Nanobody Swaps on the Surface of a HEPN Domain-Containing Protein

The surface this nanobody covers is a mostly helical face of a HEPN domain-containing protein, where charged, polar and hydrophobic side chains lie close together. Every structure and binding outcome described here comes from computation rather than experiment.

Target sequence: MSPALQKLLEERKIMRIRRDPALVAKEVAAAKADLKDAKESLALKKSKWATIQGYYAMFHSARALLHEKGFREKSHHALLVAVRELYASEIERSLMQEFEHGMYLRQEADYGLKFSERGAQDVIETAEKMLERTKAVLKLK

Starting nanobody: QLQLVESGGGLVQAGGSMRLSCAASRNIEDFIVGWHRQAPGKQRELVAKILVYVTFYADSVKGRFTISRDNTKNTVYLQMNSLKVEDTAVYYCAAKNFDSGELYWGQGTQVTVSS

Predicted starting complex, target first:
Amino acid sequence: MSPALQKLLEERKIMRIRRDPALVAKEVAAAKADLKDAKESLALKKSKWATIQGYYAMFHSARALLHEKGFREKSHHALLVAVRELYASEIERSLMQEFEHGMYLRQEADYGLKFSERGAQDVIETAEKMLERTKAVLKLK
Amino acid sequence: QLQLVESGGGLVQAGGSMRLSCAASRNIEDFIVGWHRQAPGKQRELVAKILVYVTFYADSVKGRFTISRDNTKNTVYLQMNSLKVEDTAVYYCAAKNFDSGELYWGQGTQVTVSS
């Protein structure tokens, strides 16, 4: 277990849970739904909503991966760190950096009222990559 | 809840270097941290920020400035090289909680670059 993951457990920022395939499937379904909604929002030029929805598609993809390993996160920061550590051999570090950037863009859209069509497109592209990688790791169709 | 105190500012000649420090009153591991600056008569602008794994720089400072953090010391740094007169500003440390979005500011430190 990596030092970063051990620290998250010690600080109760993640918790061990019983692995439940139904929870994994629920998160994957939520990721698919949010991605679809994000693309629809972008097509309507609703860049704020597209950014937020696209980020949550990434979030649910990451959460599915975390639940597959028998953990539950208490925060977005903990989710990012835990998934990166647990899937270091399966998920490229550059993709995890794109997820982190999406997290930042969501905060700017949600709390800062700062967003753009290009930012929304970037978030949706990353969400697509994350969902595809998640399905591959979980061996889903 | 979170206090930020900047230090290291002052007067420096163009072409010189300076390192700013920002001491946080507690652990900042869960924060996006960064530096903003405000020149006289201008709006405050982003200079650099560092997330967990990712850094961002304003175009005007890329290649000259380096942001870093030391979570064991609750400190954020800005190394400024090849300073220009247009870098003259009050520099503010900022920290934003990843989850809540709560944003905290320091009181600022003056950087003056003379020609």
């Amino acid at each position: 277990m990596s030092p970063a993951l051990q620290k998250l457990l010690e600080e109760r920022k993640i918790m061990r849970i019983r692995r439940d395939p139904a929870l994994v499937a629920k998160e994957v379904a939520a990721a698919k739904a949010d991605l679809k909604d994000a693309k629809e929002s972008l097509a309507l030029k609703k860049s704020k909503w597209a950014t937020i929805q696209g980020y949550y598609a990434m979030f649910h993809s990451a959460r599915a991966l975390l639940h597959e390993k028998g953990f539950r996160e208490k925060s977005h920061h903990a989710l990012l760190v835990a998934v990166r550590e647990l899937y270091a051999s399966e998920i490229e570090r550059s993709l995890m950096q794109e997820f982190e950037h999406g997290m930042y863009l969501r905060q700017e859209a949600d709390y800062g009222l700062k967003f753009s069509e290009r930012g929304a497109q970037d978030v949706i592209e990353t969400a697509e990559k994350m969902l595809e990688r998640t399905k591959a790791v979980l061996k889903l169709k | 809840q979170l206090q930020l105190v900047e230090s290291g500012g002052g007067l420096v000649q163009a072409g010189g270097s300076m390192r700013l420090s920002c001491a946080a009153s507690r652990n900042i591991e869960d924060f996006i941290v960064g530096w903003h600056r405000q020149a006289p008569g201008k709006q405050r602008e982003l200079v650099a920020k560092i997330l967990v794994y990712v850094t961002f720089y304003a175009d005007s400072v890329k290649g000259r400035f380096t942001i870093s953090r030391d979570n064991t010391k609750n400190t954020v740094y800005l190394q400024m090289n090849s300073l220009k007169v247009e870098d003259t500003a009050v520099y503010y440390c900022a920290a934003k909680n990843f989850d809540s979005g709560e944003l905290y500011w320091g009181q600022g430190t003056q950087v003056t670059v003379s020609s």

Numbering is sequential along each chain and follows no antibody scheme. All swaps are in the nanobody's binding loops, CDR1 to CDR3. Each candidate is built from and compared with the working design, the best so far, which is initially the starting nanobody.

1. What does Y53D/F56I do in CDR2, where Y53 rests against target L80, R84 and E100, and F56 against target H101 and Y104? The pair is predicted to improve binding greatly and enters the working design. D53 forms a salt bridge with target R84, though it sits near the like charge of target E100. I56 keeps contact with target Y104, which binder I32 now also reaches. Either swap could be responsible.

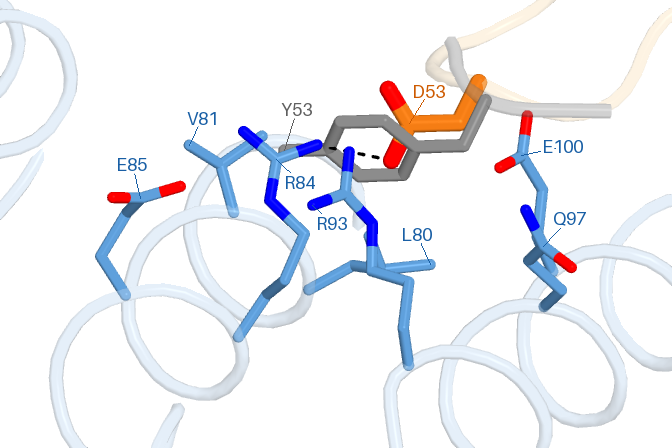
Y53D beside target L80, R84 and E100, with the old side chain gray, the new one orange and target residues blue. The close-ups each come from a single predicted structure, whose polar contacts are dashed; the description keeps to bonds found in a majority of the models.

2. Binder L51 lies against target M103 and Y104, and binder F98 against target H76, M103 and Q107. How does L51G/F98Q fare? The calculation strongly disfavors it. Q98 hydrogen-bonds to target H77 and E100, while G51 only grazes the latter. The new polar bonds probably cannot repay the removal of two hydrophobic side chains from around target M103.

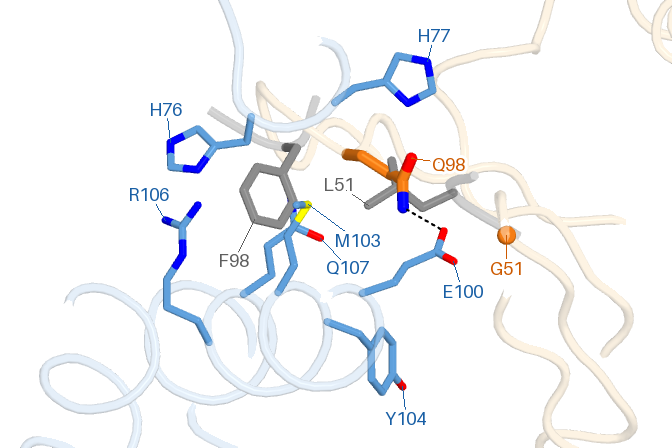
F98Q and L51G among target H77, E100, M103, Y104 and Q107.

3. What about L51G/D53Y/F98Q, which changes the same neighbors of target M103 and also replaces the aspartate paired with target R84? It is predicted to impair binding, so the working design stands. G51 and Q98 behave as before, and Y53 spreads across target L80, R84, R93, M96 and Q97. The loss is milder than in candidate 2, suggesting that the tyrosine's broad contact partly compensates.

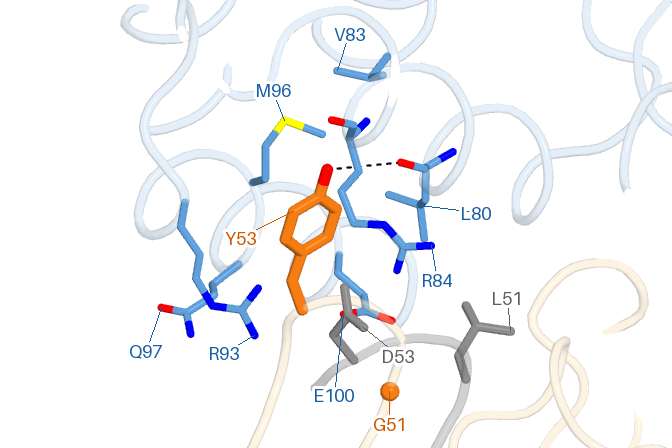
D53Y and L51G with target L80, R84, R93, M96, Q97 and E100.

4. Binder V52 nestles against target H77, L80 and E100. What follows from V52T, which trades a methyl group for a hydroxyl? The swap is disfavored by the calculation. T52 still touches target L80, keeps the backbone hydrogen bond with target E100 and adds a hydrogen bond to target H77. Since the shape hardly changes, the likely cost is partly burying a polar group beside a leucine.

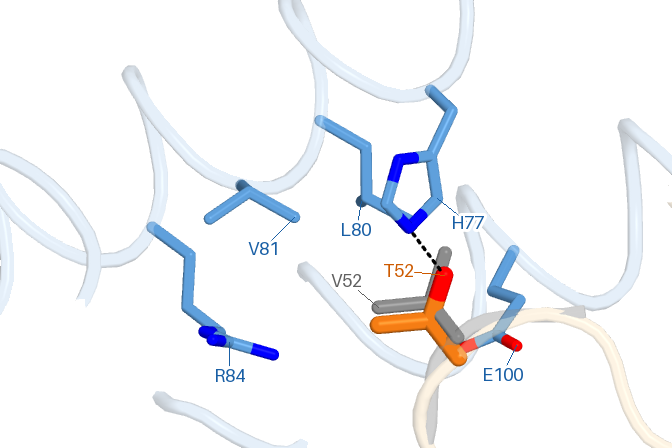
V52T next to target H77, L80, V81 and E100.

5. How does I32F/F98Q compare, given that I32 in CDR1 touches target Y104 and Q107, and F98 in CDR3 touches target H76, M103 and Q107? Predicted binding is greatly impaired. F32 adds contact with target M103, while Q98 leans on target H77 and has a backbone hydrogen bond with target Q107. Binder K49 loses its salt bridge to target E108. Crowding at 32 or the missing ring at 98 could each contribute.

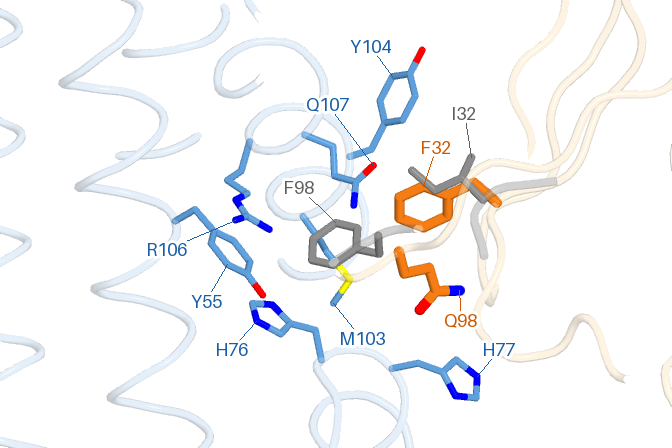
F98Q and I32F around target H76, H77, M103, Y104 and Q107.

6. Binder V54 sits against target Q97, E100 and Y104, with backbone hydrogen bonds to the latter two. What is the effect of V54N? The calculation disfavors it heavily. No reliable placement of the nanobody emerges, so the new contacts are unknown. Asparagine may be too polar for this position, or it may alter the shape of CDR2.

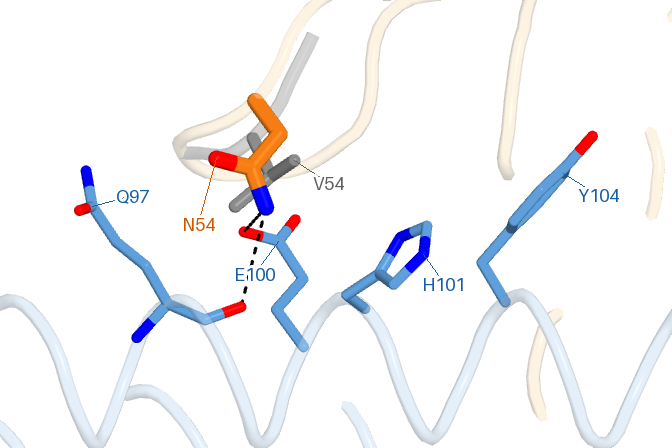
V54N with target Q97, E100, H101 and Y104.

7. Binder D53 pairs with target R84, K96 only brushes target Q107, Y111 and G112, and F98 covers target H76, M103 and Q107. Where does D53Y/K96R/F98Q rank? It falls below the working design in predicted binding. Y53 lies against target L80, R84 and E100, and R96 reaches target Y111, but Q98 offers only a backbone hydrogen bond with target Q107. Lost packing at 98 plausibly outweighs the additions.

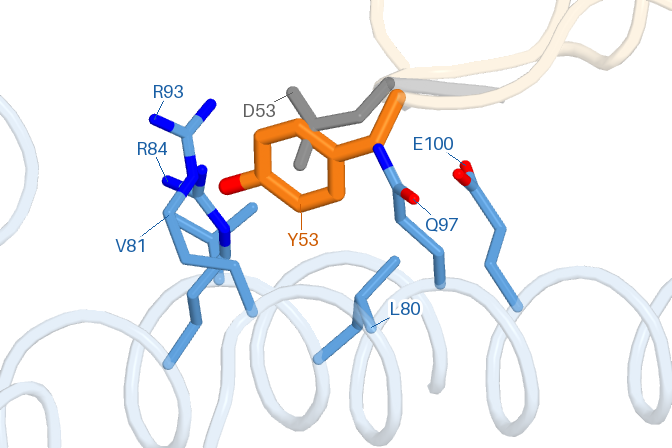
D53Y near target L80, R84 and E100.

8. What happens with L51H/F98Q/G101V, where binder L51 and F98 both touch target M103 and binder G101 scarcely meets target Y111? This candidate is predicted to impair binding severely. Its modelled complex is too uncertain to supply contacts. Making two hydrophobic positions more polar is a possible cause, although the valine could also matter.

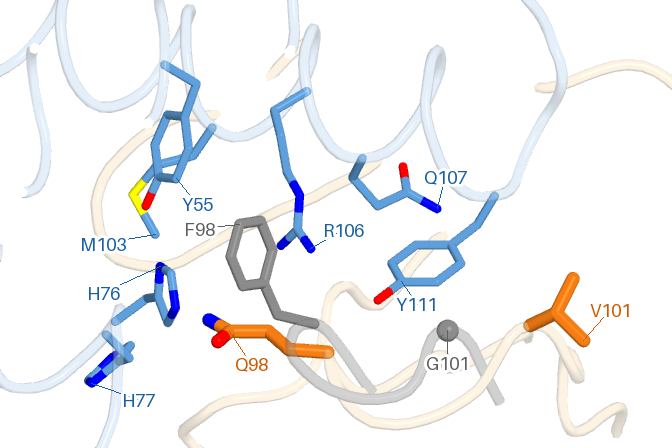
F98Q and G101V laid onto the earlier design's pose, with target H76, M103, Q107 and Y111.

9. Binder K49 lies along target Y104 and forms a salt bridge with target E108. How does the calculation treat K49L? It strongly disfavors the swap. L49 still touches target Y104 but cannot pair with a charge, and binder I32 loses its contact with that tyrosine. Binder K96 picks up target E108, evidently without making up the loss. Lysine's combination of a long nonpolar stem and a charged tip seems to suit position 49.

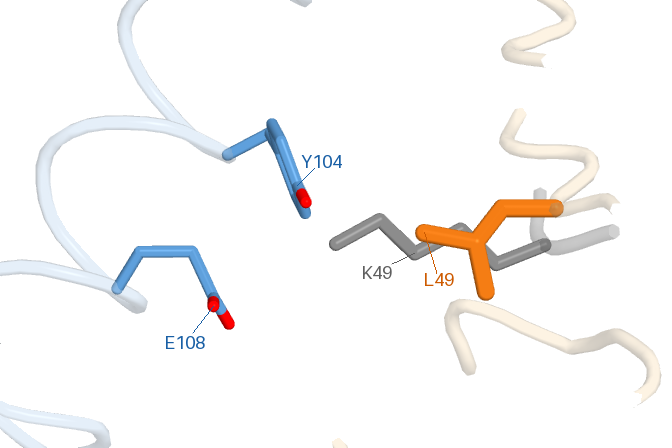
K49L beside target Y104 and E108.

10. What does I32F do alone, enlarging a side chain that touches target Y104 and Q107? A large loss of binding is predicted. F32 contacts target M103 and Q107 but leaves target Y104, and binder L51 loses its hold on target M103. The ring may be competing with L51 for space. In this setting, I32F is costly even without the F98Q that accompanies it in candidate 5.

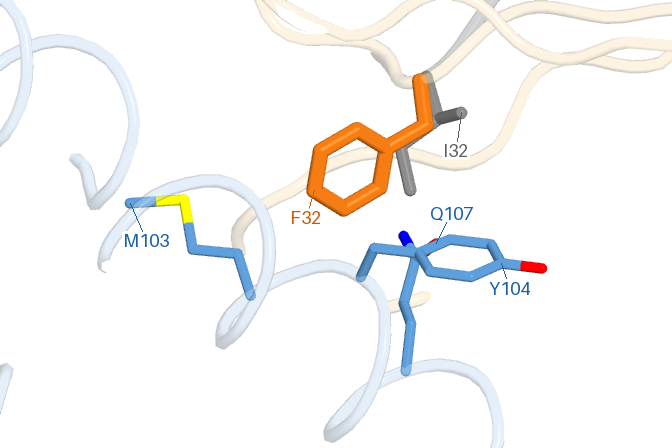
I32F with target M103, Y104 and Q107.

11. Binder E29 forms salt bridges with target K7 and K13, touches target H77 and sits near the like charge of target E11. What does E29S change? Predicted binding stays about the same, and the working design keeps E29. S29 hydrogen-bonds to target K13 and retains the backbone bond with target H77. The salt bridges may be worth little, or relief from repulsion may offset their loss.

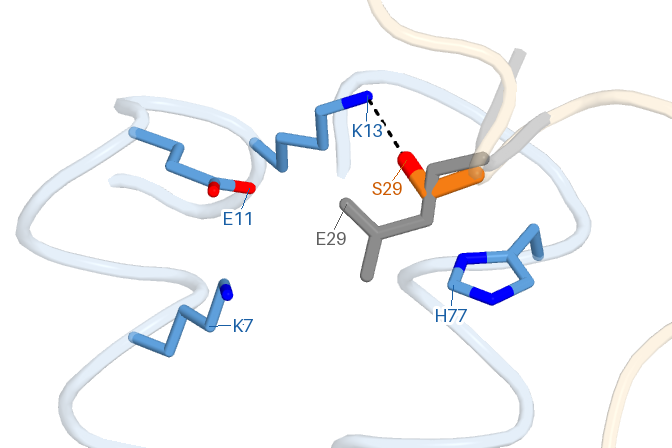
E29S among target K7, E11, K13 and H77.

12. How does D53Y/F98Q fare, replacing the partner of target R84 and the ring on target H76, M103 and Q107? The calculation disfavors it. The nanobody shifts, with Y53 against target L80, R84 and E100, and Q98 touching only target H77. Candidates 3 and 7 share this pair and also lose ground, so their extra swaps are not needed for a loss. Removing F98 is a plausible cause, but is not isolated here.

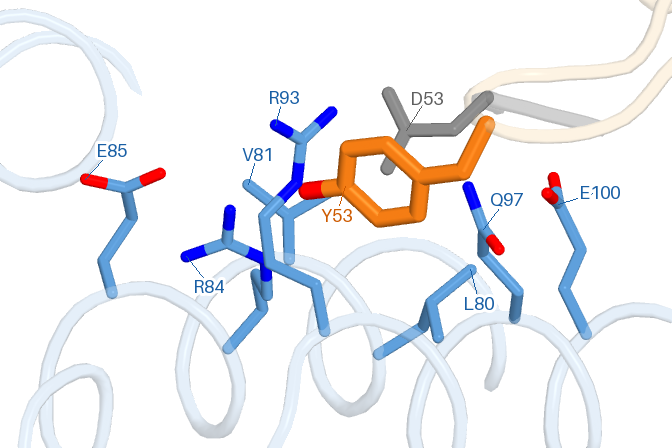
D53Y alongside target L80, R84, Q97 and E100.

13. Binder V54 touches target Q97, E100 and Y104, K96 hardly reaches target Y111, and F98 rests on target H76, M103 and Q107. What comes of V54L/K96R/F98M? It is predicted to improve binding and becomes the working design. L54 contacts target E100, H101 and Y104, and R96 lies on target Y111. M98 fits against target H77, M103 and Q107, with backbone hydrogen bonds to target R106 and Q107. Each swap preserves hydrophobicity or charge while changing shape, which may refine the fit, but none can be credited alone.

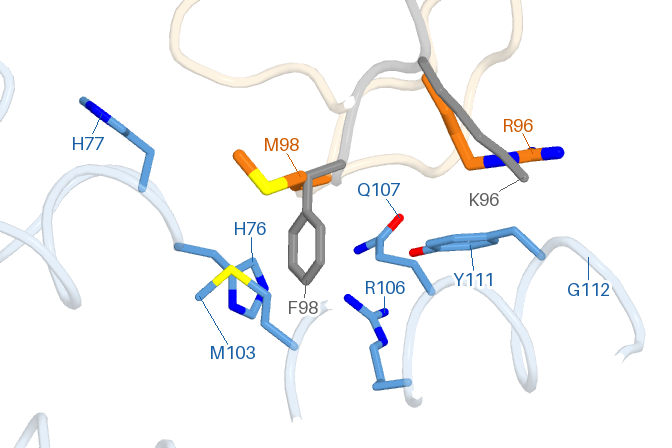
F98M and K96R with target H77, M103, R106, Q107 and Y111.

14. What is the result of E29Y/D53K/G101I, when E29 pairs with target K7 and K13, D53 pairs with target R84, and G101 just skims target Y111? The combination is strongly disfavored by the calculation. Y29 lies against target K13, H77 and A78, and I101 meets target Y111, but K53 puts a positive charge beside target R84. Binder M98 also loses packing against target M103 and Q107. Repulsion and a disturbed CDR3 are both reasonable explanations.

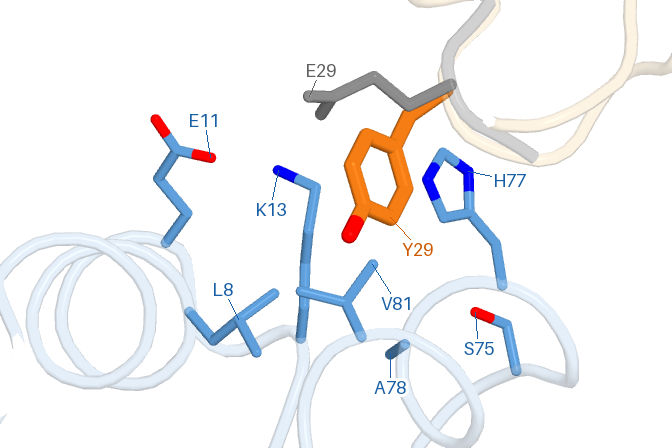
E29Y near target K13, H77 and A78.

15. Binder D53 still sits between the opposite charge of target R84 and the like charge of target E100. What does D53Y do by itself? The calculation favors it, and the working design takes it up. Y53 contacts target L80, V81, R84 and E100 and keeps the backbone bond with the last. Broad packing without repulsion appears to be worth more than the salt bridge. This points toward F56I as the gain in candidate 1 and F98Q as the cost in candidate 12, although the backgrounds differ.

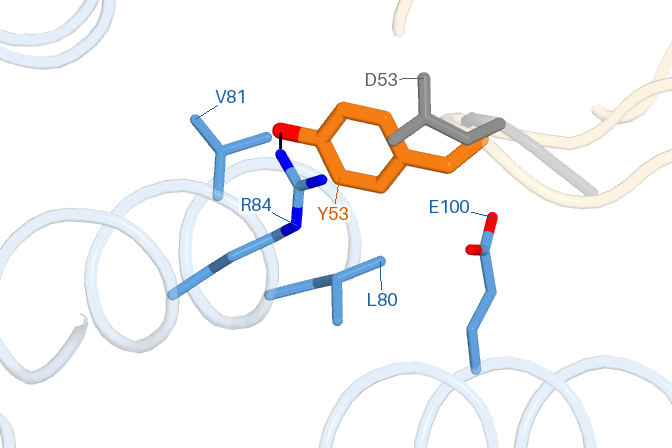
D53Y with target L80, V81, R84 and E100.

16. Binder I32 now touches target Q107, L51 touches target E100 and Y104, and M98 touches target H77 and Q107. How does I32F/L51G/M98Q rank? Binding is predicted to improve, and all three swaps are carried forward. F32 spans target E100, M103, Y104 and Q107, while G51 makes almost no contact. Q98 hydrogen-bonds to target H77 and E100 and rests on target M103. Glycine probably makes room for the ring, which in turn supplies packing that glutamine cannot. That reading fits the losses with F32 beside L51 (candidates 5 and 10) and with G51 lacking F32 (candidates 2 and 3), though no single swap is isolated.

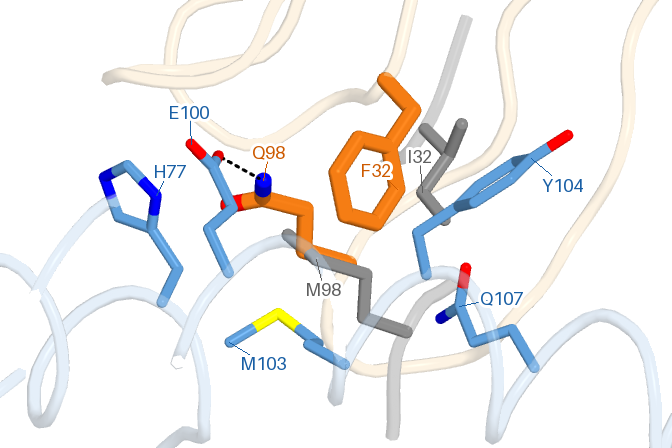
M98Q and I32F among target H77, E100, M103, Y104 and Q107.

17. What does F32L/G101L do, with F32 spread over target E100, M103, Y104 and Q107, and G101 at the fringe of target Q107 and Y111? It greatly impairs predicted binding. L32 reaches only target Y104, and although L101 settles on target Q107 and Y111, binder N97 and Q98 lose hydrogen bonds to the target. The smaller side chain at 32 may leave a gap, or bulk at 101 may displace CDR3.

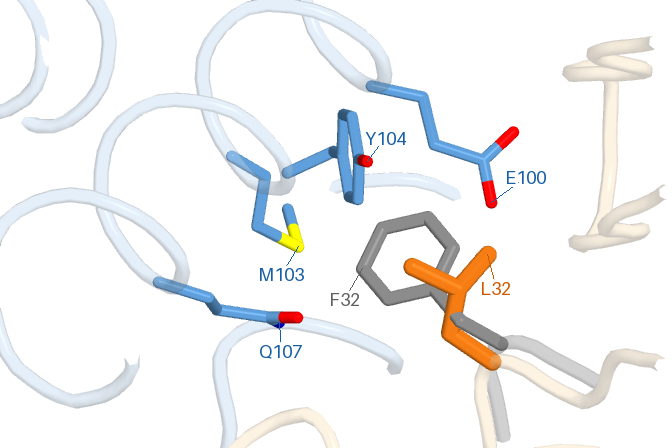
F32L beside target E100, M103, Y104 and Q107.

18. Binder V52 fits against target L80 and V81, and binder R96 against target Q107 and Y111. What follows from V52T/R96I? The calculation disfavors the pair, leaving the working design unchanged. T52 keeps only its backbone bond with target E100, and I96 scarcely reaches target Q107. Both positions lose packing, and candidate 4 suggests that threonine bears at least part of the cost.

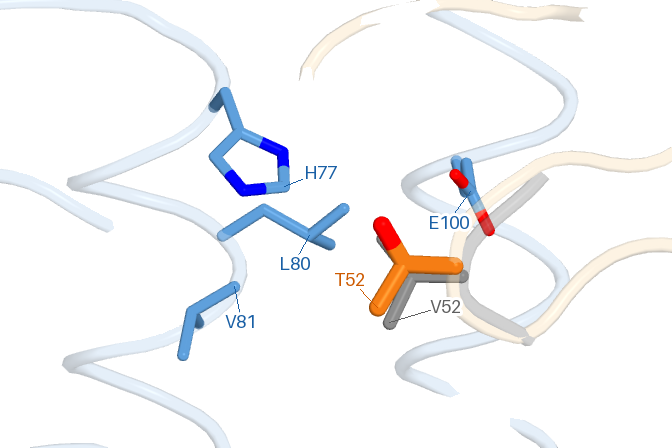
V52T with target H77, L80, V81 and E100.

The best design overall is candidate 16, which differs from the start by I32F/L51G/V54L/F56I/K96R/F98Q. It is predicted to bind far better than the start, and its interface is modelled with confidence.

Final nanobody: QLQLVESGGGLVQAGGSMRLSCAASRNIEDFFVGWHRQAPGKQRELVAKIGVYLTIYADSVKGRFTISRDNTKNTVYLQMNSLKVEDTAVYYCAARNQDSGELYWGQGTQVTVSS

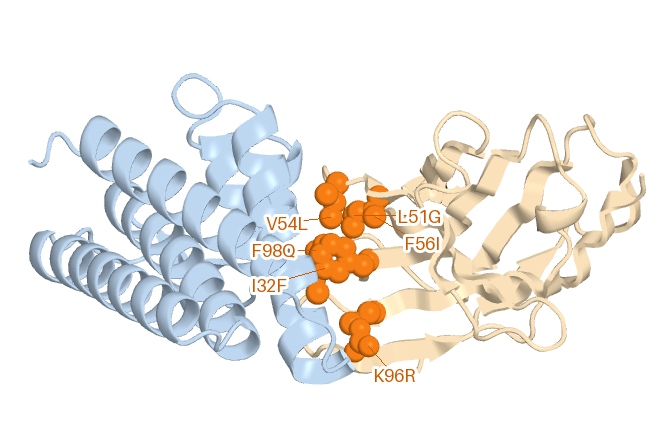
The whole final complex, with the target pale blue, the binder pale orange and side chains that differ from the start as orange spheres.

The predictions favor a binder that covers the patch around target M103, Y104 and Q107 with hydrophobic bulk. The best arrangement has an aromatic F32, a small G51 and a Q98 that hydrogen-bonds to target H77 and E100. These are favored as a set, and every candidate with only part of the set is disfavored.

In CDR2, the predictions favor nonpolar V52 against target L80 and V81, aromatic Y53 along target L80 through R84, and aliphatic side chains at 54 and 56, with backbone hydrogen bonds tying positions 52 to 54 to target E100. Long, positively charged side chains suit position 49, beside target Y104, and appear to suit 96, beside target Y111. Position 29 accepts glutamate or serine about equally.

The swaps to avoid, by the calculation, are polar ones at 52 or 54 and leucine at 49. A positive charge facing target R84 and larger side chains at binder position 101 also look unfavorable, though both are seen only alongside other swaps.